Mutating an antibody Fv against a YafQ family toxin

The target is a type II toxin-antitoxin system YafQ family toxin from an unclassified Bifidobacterium.

Target sequence: MYELSFSKEFLRDAKKLKKKHYDMGKLYEVFHVLERGDAETLRRKYRDHQLKGDLKAYRELHVEADWLLIYRVEENILLITLMRTGSHDQLLR

Starting Fv, numbered sequentially along each chain: VH: EVQLVESGGGLIQPGGSLRLSCAASGLTLSDNSMSWVRQAPGKGLEWVSVLLKEGLTPYAGSVKGRFTISRDNSKNTLYLQMNSLRAEDTAVYYCARVKQKKGMDVWGQGTTVTVSS VL: DIQMTQSPSSLSASVGDRVTITCRASQSIRNALNWYQQKPGKAPKLLIYAASSLQSGVPSRFSGSGSGTDFTLTISSLQPEDFATYYCQQDASIFSTTFGPGTKVDIK

This is the structural model for those sequences.
């Protein structure tokens, strides 16, 4: 299906969440859905949507209420790049 | 020559803990994804966990919360910390190098864990 | 979870026979299927990855085929050293992988 790629920023974000004892299994479950390209589950369960303005190249979904995942899709090569993850406040840099 | 050598297996009572080691030579653990795979006596292969080279550490449901995969780059050694051991954890434990979408191409010879009262 | 099955569970064959082992996934895994050989008391050895790609150092009598849910390992002319148990494994996701239950190939 889709190949996943991880930005350095994403890996730093994930490390912080693991240190804060987030349930990383929930993030890995989302990765399975992204790899399958299951748009229905992304939309219904994870409230997946395209970001607006300068960020319209990116999509955002909710792992949980205040746990966001920001990613980019390159459909022509079936590649998803994971960009950032964490709370809304943490992701405002 | 690439080699993986597991150690730390033994006999332990239910509820006990063990730490398995996998010493690597001929490859650098920080550059590679590494996995633990186990095999109960007379049974098939069961994936346990992987430490991706990017640092993510997924686990099989049967061991989640009890087992922790880690590495020490200075010793070039992979670890599996096993807590709250159960009889069904009895197995030979192998470490293996994982190439994404290209299988597990290097394996150790295994170390045996027996969980029995 | 993706469940893997193998058929047959065991077989007996003679040196020189063509042997075919099948593996089935509970959902499509495209070509993300690997084959391993394991002899008693030894670690598994990778034979085939990505359904059909031959691992370096593996004899050309081993071949893999299939995609989606149905996969086949073929040994074109069985040799004495090929008596072993064979496992398929799906690696469609880097976060979860599943082995098949194995197929034992015995000498007739």
């Amino acid at each position: 299906m889709y190949e996943l790629s991880f930005s350095k920023e994403f890996l730093r974000d994930a490390k912080k969440l693991k240190k804060k004892h987030y349930d990383m299994g929930k993030l890995y479950e989302v990765f399975h859905v992204l790899e399958r390209g299951d748009a229905e589950t992304l939309r219904r369960k994870y409230r997946d949507h395209q970001l607006k303005g300068d960020l319209k190249a990116y999509r955002e979904l909710h792992v949980e209420a205040d746990w966001l995942l920001i990613y980019r899709v390159e459909e022509n090569i079936l590649l998803i790049t994971l960009m950032r993850t964490g709370s809304h406040d943490q992701l405002l840099r | 020559e690439v080699q993986l050598v597991e150690s730390g297996g033994g006999l332990i009572q239910p509820g006990g803990s063990l730490r398995l080691s996998c010493a690597a030579s001929g490859l650098t653990l920080s550059d590679n994804s590494m996995s633990w795979v186990r095999q109960a006596p007379g049974k098939g292969l069961e994936w346990v966990s992987v430490l991706l080279k990017e640092g993510l550490t997924p686990y099989a449901g049967s061991v989640k919360g009890r087992f922790t995969i880690s590495r020490d780059n200075s010793k070039n050694t992979l670890y599996l910390q096993m807590n709250s051991l159960r009889a069904e954890d009895t197995a030979v434990y192998y470490c293996a190098r994982v190439k994404q979408k290209k299988g597990m191409d290097v394996w150790g010879q295994g170390t045996t864990v027996t969980v029995s009262s | 979870d993706i469940q893997m099955t193998q058929s047959p569970s065991s077989l007996s064959a003679s040196v020189g026979d063509r042997v075919t082992i099948t593996c089935r996934a509970s959902q499509s895994i495209r070509n993300a299927l690997n084959w391993y050989q394991q002899k008693p008391g030894k670690a598994p050895k990778l034979l085939i990855y990505a359904a059909s790609s031959l691992q370096s150092g593996v004899p050309s009598r081993f071949s893999g085929s299939g995609s989606g849910t149905d996969f086949t390992l073929t040994i074109s002319s069985l040799q004495p050293e090929d008596f072993a148990t064979y496992y398929c494994q799906q690696d469609a996701s880097i976060f979860s992988t599943t082995f098949g239950p194995g197929t034992k190939v015995d000498i007739k």

All structures and effects described here are computed predictions, untested by experiment.

The first design carries heavy-chain Leu56Ser/Thr57Ser and light-chain Ser96Asn. Leu56 rests against target Phe6 and Tyr28, Thr57 makes a backbone hydrogen bond to Tyr28, and Ser96 has no steady contact. For this binder, the combination is predicted to hinder binding. No reliable pose emerges, so new contacts cannot be read. Losing leucine's nonpolar bulk beside two aromatic rings is a plausible cause.

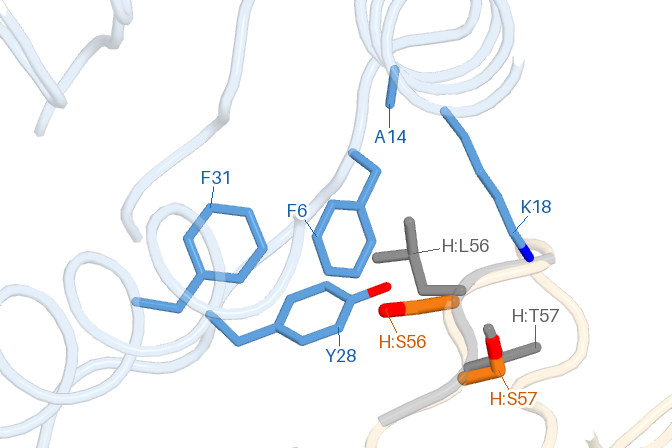
Heavy-chain Leu56Ser/Thr57Ser overlaid on the earlier pose near target Phe6 and Tyr28, with old side chains gray, new ones orange and target residues blue. Here and below, any dashes link polar atoms that lie close in one sampled model; some don't hold up in repeat predictions, and the text doesn't count them.

The starting Fv, still the working design, next receives heavy-chain Ser33Asn/Pro58Ser/Lys101Arg. Only Pro58 has a steady contact, with target Tyr28. For binding to the target, the set is predicted to be harmful. The pose is uncertain, perhaps because serine cannot replace proline's contact with the ring.

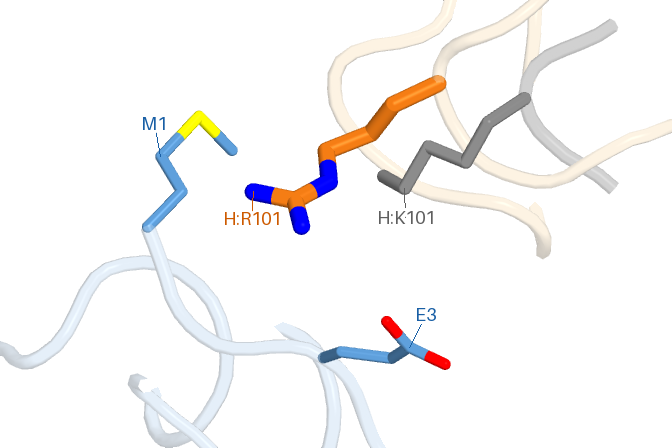
Heavy-chain Lys101Arg near target Met1 and Glu3.

Heavy-chain Pro58Asn comes with light-chain Ala32Gly/Ala92Val. Pro58 meets target Tyr28, Ala92 grazes target Glu35, and Ala32 has no lasting contact. With these mutations, the modelled hold on the target loosens. There is no dependable pose, and the cost cannot be assigned to one position.

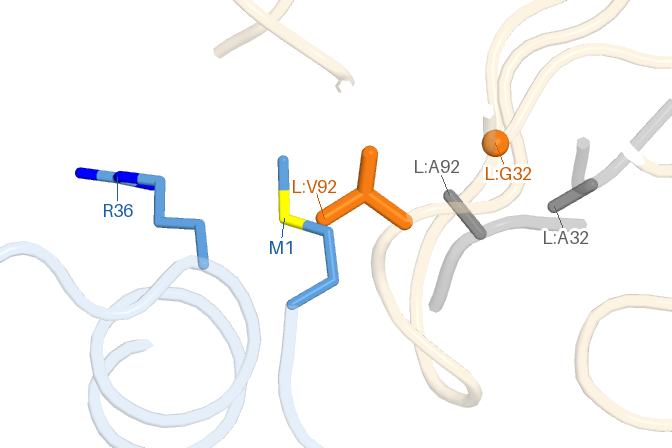
Light-chain Ala32Gly/Ala92Val near target Met1 and Arg36.

Heavy-chain Pro58Ala is combined with light-chain Arg30Gln/Ile94Trp. Pro58 lies against target Tyr28, Ile94 against target Phe6, and Arg30 brushes target Met1 and Leu78. This form is expected to grip less tightly. Its placement is unclear; tryptophan may crowd Phe6, or the missing proline may matter.

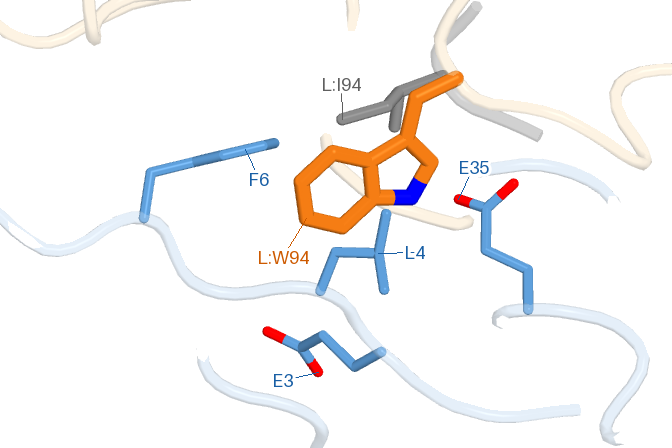
Light-chain Ile94Trp near target Leu4, Phe6 and Glu35.

Heavy-chain Thr57Asn alone changes the CDR-H2 residue whose backbone hydrogen-bonds to target Tyr28. For this binder, it is predicted to help binding. Asn57 keeps that bond and adds another to Tyr28, while the backbone of heavy-chain Gly55 gains one to target Lys18. The amide probably reaches a partner that threonine's shorter hydroxyl cannot. This becomes the working design.

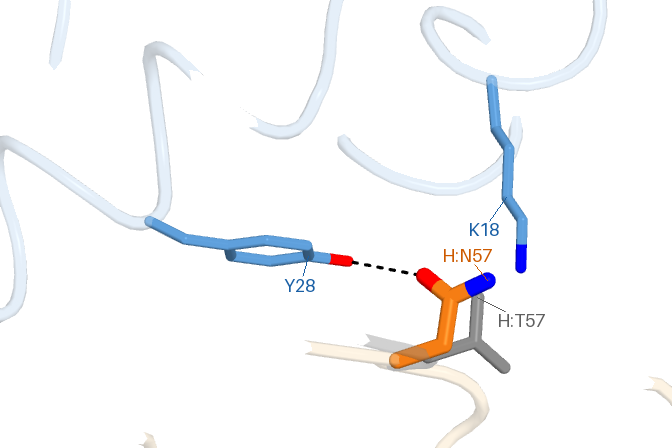
Heavy-chain Thr57Asn with target Lys18 and Tyr28.

Heavy-chain Glu54Asp/Asn57Pro is joined by light-chain Asn31Thr. Glu54 contacts target Leu11, Asn57 hydrogen-bonds to target Tyr28, and Asn31 has no steady partner. For binding, the computed effect is very harmful. No trustworthy pose results. Proline lacks asparagine's amide and constrains the backbone, which could disrupt both Tyr28 bonds, though the shorter Asp54 may contribute.

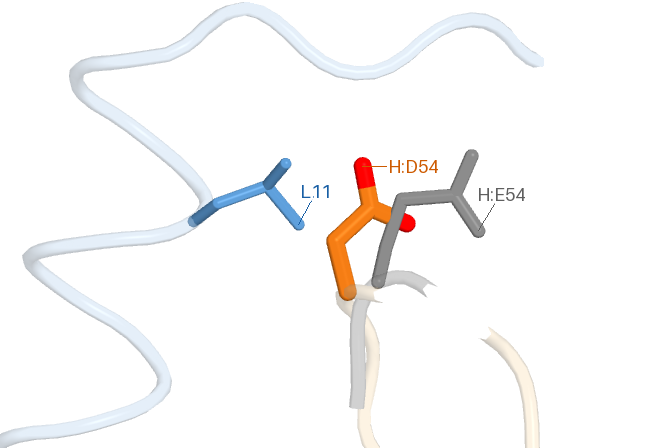
Heavy-chain Glu54Asp overlaid on the earlier pose near target Leu11.

Heavy-chain Asn57Arg accompanies light-chain Phe95Tyr/Ser96Ala. Asn57 bonds to target Tyr28, Phe95 nestles among target Phe6, Tyr28 and Phe31, and Ser96 skims target His32. With these mutations, the predicted hold loosens greatly. The pose is unresolved, but a long, positive arginine plausibly sits poorly near target Lys18.

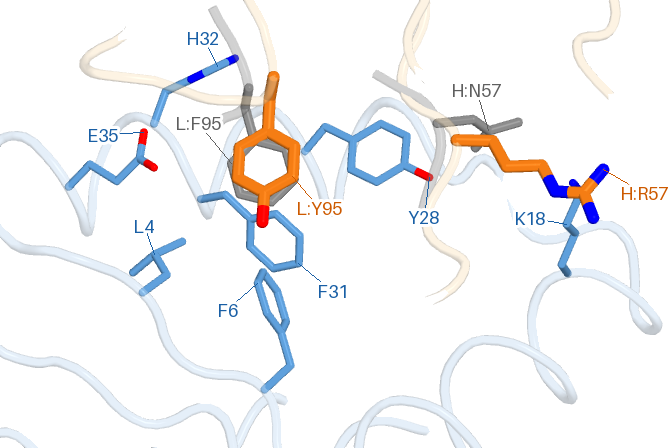
Heavy-chain Asn57Arg and light-chain Phe95Tyr near target Phe6, Lys18, Tyr28 and Phe31.

Light-chain Phe95Tyr by itself adds a hydroxyl to the ring that touches target Phe6, Tyr28 and Phe31. The Tyr95 form is expected to grip less tightly. It has no reliable pose, and the hydroxyl may be hard to accommodate in this arrangement of rings. The predicted loss is smaller than the preceding one, suggesting that the accompanying mutations added to the damage there.

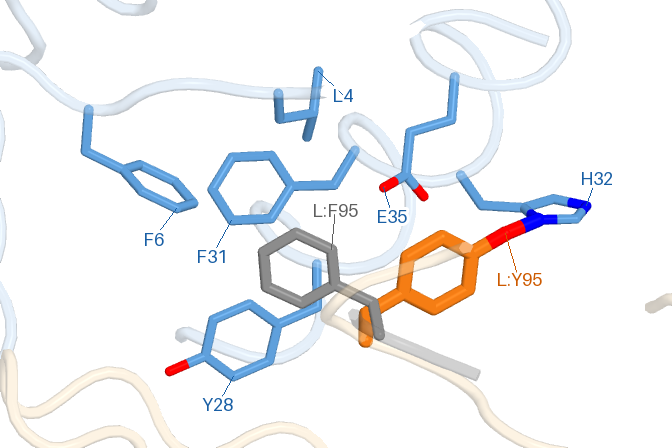
Light-chain Phe95Tyr among target Phe6, Tyr28 and Phe31.

Heavy-chain Glu54Phe/Gln100Phe comes with light-chain Asp91Thr. Glu54 touches target Leu11, Gln100 only grazes target Glu3, and Asp91 lacks a steady contact. For this binder, the set is predicted to hinder binding severely. Placement is uncertain, so the effects of adding two rings and removing two negative charges cannot be separated.

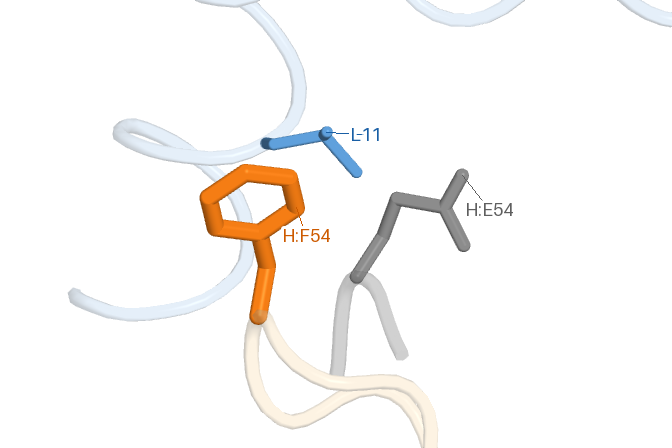
Heavy-chain Glu54Phe beside target Leu11.

Heavy-chain Glu54Arg/Pro58Val is paired with light-chain Ser96Asp. The old residues contact target Leu11, Tyr28 and, marginally, His32, respectively. For binding, the modelled effect is harmful. No clear pose emerges; the charge reversal at 54 is one possible cause among three.

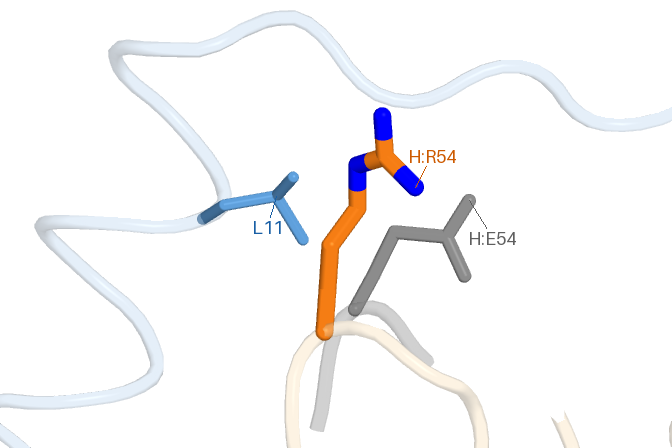
Heavy-chain Glu54Arg overlaid on the earlier pose near target Leu11.

Heavy-chain Asn57Trp alone replaces the residue that makes two hydrogen bonds to target Tyr28. With it, the predicted hold loosens sharply. The pose cannot be trusted, but a bulky indole is unlikely to reproduce the bonding of a compact amide.

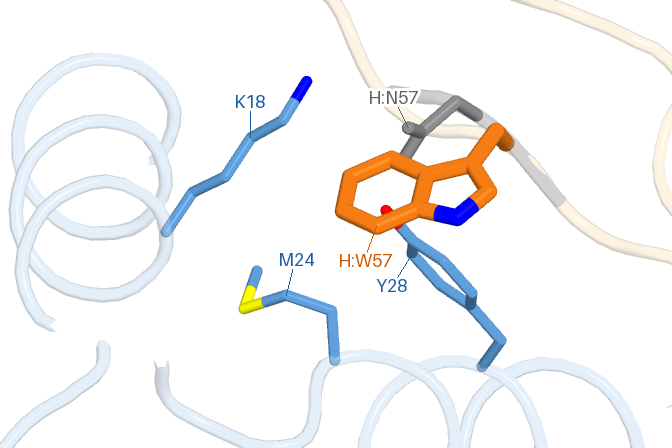
Heavy-chain Asn57Trp near target Lys18, Met24 and Tyr28.

Heavy-chain Leu52Ile/Pro58Asn comes with light-chain Phe95Tyr. Leu52 has no steady contact, Pro58 meets target Tyr28, and Phe95 meets target Phe6, Tyr28 and Phe31. This form is expected to grip more tightly, and becomes the working design. The pose shifts: Ile52 now touches Phe6, Asn58 lies against Tyr28, and Tyr95 retains Tyr28 and Phe31. Heavy-chain Leu56 gains target Leu11 and Phe31, and heavy-chain Gln100 hydrogen-bonds to target Glu35.

Three hydrogen bonds are lost: heavy-chain Gly55 to target Lys18, light-chain Ser93 to Glu35, and Asn57's second bond to Tyr28. Broader nonpolar contact probably compensates. Since Phe95Tyr was unfavorable alone, its effect seems to depend on context, and no single mutation can take the credit.

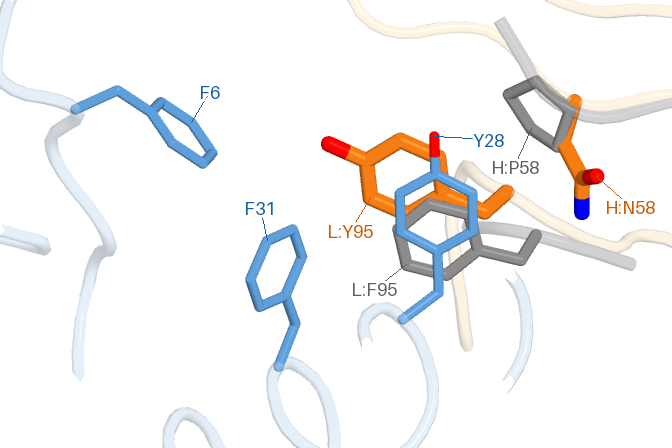
Light-chain Phe95Tyr and heavy-chain Pro58Asn near target Phe6, Tyr28 and Phe31, with the old binder overlaid on the new pose.

Heavy-chain Glu54Ser is combined with light-chain Arg30Trp/Ala92Gly. Glu54 now contacts target Phe6 and Leu11, Arg30 lies against the similarly charged target Arg36, and Ala92 brushes target His32. For this binder, the trio is predicted to hinder binding greatly. No dependable pose remains. Any relief of charge repulsion is apparently outweighed, perhaps by serine's shorter reach.

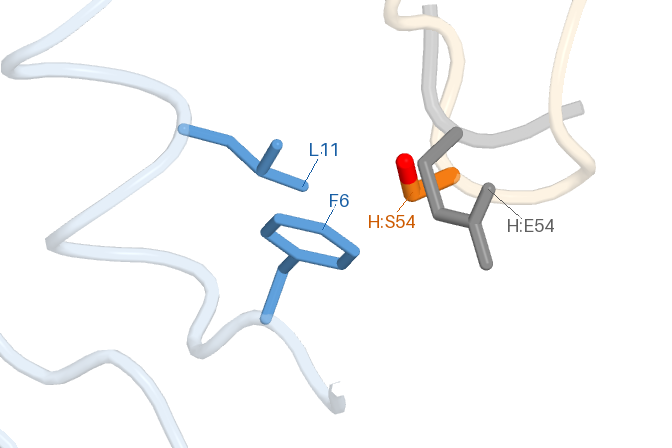
Heavy-chain Glu54Ser near target Phe6 and Leu11.

The next design carries heavy-chain Ser33Asn/Asn57Asp/Lys101Arg. Asn57 now hydrogen-bonds to target Lys18 and, through its backbone, to target Tyr28; the other two have no steady contacts. For binding, the set is predicted to be beneficial, and it is carried forward. Asp57 keeps the backbone bond and forms a salt bridge with Lys18. Arg101 touches target Met1 and forms a salt bridge with target Glu35, while Asn33 finds no steady partner. Complementary charges likely explain the gain, though neither bridge is tested separately. Ser33Asn/Lys101Arg fared worse alongside Pro58Ser in the starting Fv, so context again seems to matter.

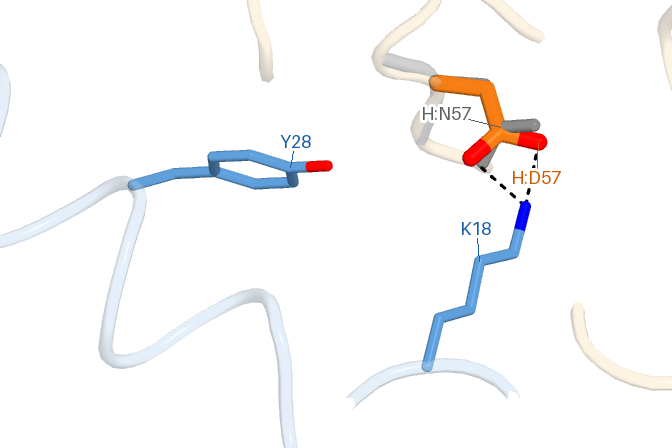
Heavy-chain Asn57Asp with target Lys18 and Tyr28.

Heavy-chain Glu54Leu alone puts a nonpolar side chain where glutamate touches target Phe6 and Leu11. With it, the computed hold loosens greatly. The pose is uncertain, and the contacts do not explain the loss, since leucine would seem to suit those neighbors.

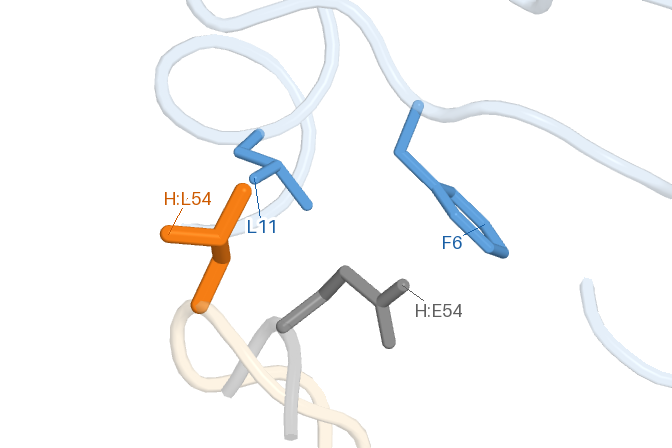
Heavy-chain Glu54Leu near target Phe6 and Leu11.

Heavy-chain Glu54Tyr offers the same target residues, Phe6 and Leu11, an aromatic ring in place of glutamate. This form is expected to grip far less tightly. It too lacks a reliable pose. Every design replacing Glu54 has fared worse, even the one with aspartate, so glutamate's length and charge may both matter, although only leucine and tyrosine were tried alone.

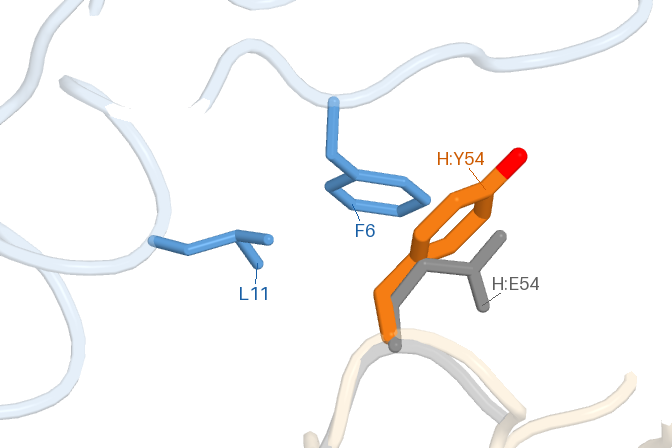
Heavy-chain Glu54Tyr near target Phe6 and Leu11.

The best design carries heavy-chain Ser33Asn/Leu52Ile/Thr57Asp/Pro58Asn/Lys101Arg and light-chain Phe95Tyr. Its predicted binding is far better than that of the starting Fv, with moderate confidence in the modelled interface.

Its sequence is: VH: EVQLVESGGGLIQPGGSLRLSCAASGLTLSDNNMSWVRQAPGKGLEWVSVLIKEGLDNYAGSVKGRFTISRDNSKNTLYLQMNSLRAEDTAVYYCARVKQRKGMDVWGQGTTVTVSS VL: DIQMTQSPSSLSASVGDRVTITCRASQSIRNALNWYQQKPGKAPKLLIYAASSLQSGVPSRFSGSGSGTDFTLTISSLQPEDFATYYCQQDASIYSTTFGPGTKVDIK

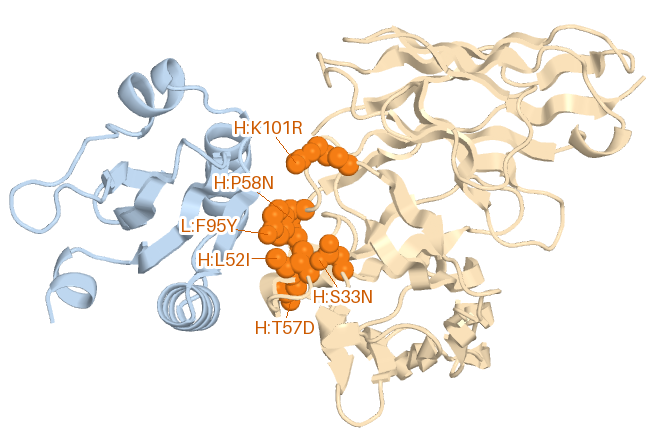
The whole final complex, with the target pale blue, the binder pale orange and side chains that differ from the start as orange spheres.

The predictions favor a binder that covers target Phe6, Leu11, Tyr28 and Phe31 with nonpolar and aromatic side chains. Heavy-chain Leu56 touches all four, supported by heavy-chain Ile52 at Phe6, heavy-chain Asn58 at Tyr28, and light-chain Tyr95 at Tyr28 and Phe31. Around that patch, they favor matched polar partners. Heavy-chain position 57 suits a compact amide or acid that keeps the backbone bond to Tyr28, with aspartate also pairing with target Lys18. Target Glu35 takes a hydrogen bond from heavy-chain Gln100 and a salt bridge from heavy-chain Arg101.

The predictions argue against replacing heavy-chain Glu54 or placing tryptophan at heavy-chain 57 and, less directly, against proline or arginine at 57 and serine at 56. They favor heavy-chain Asn58 and light-chain Tyr95 only where the two appear together with heavy-chain Ile52, in the shifted pose.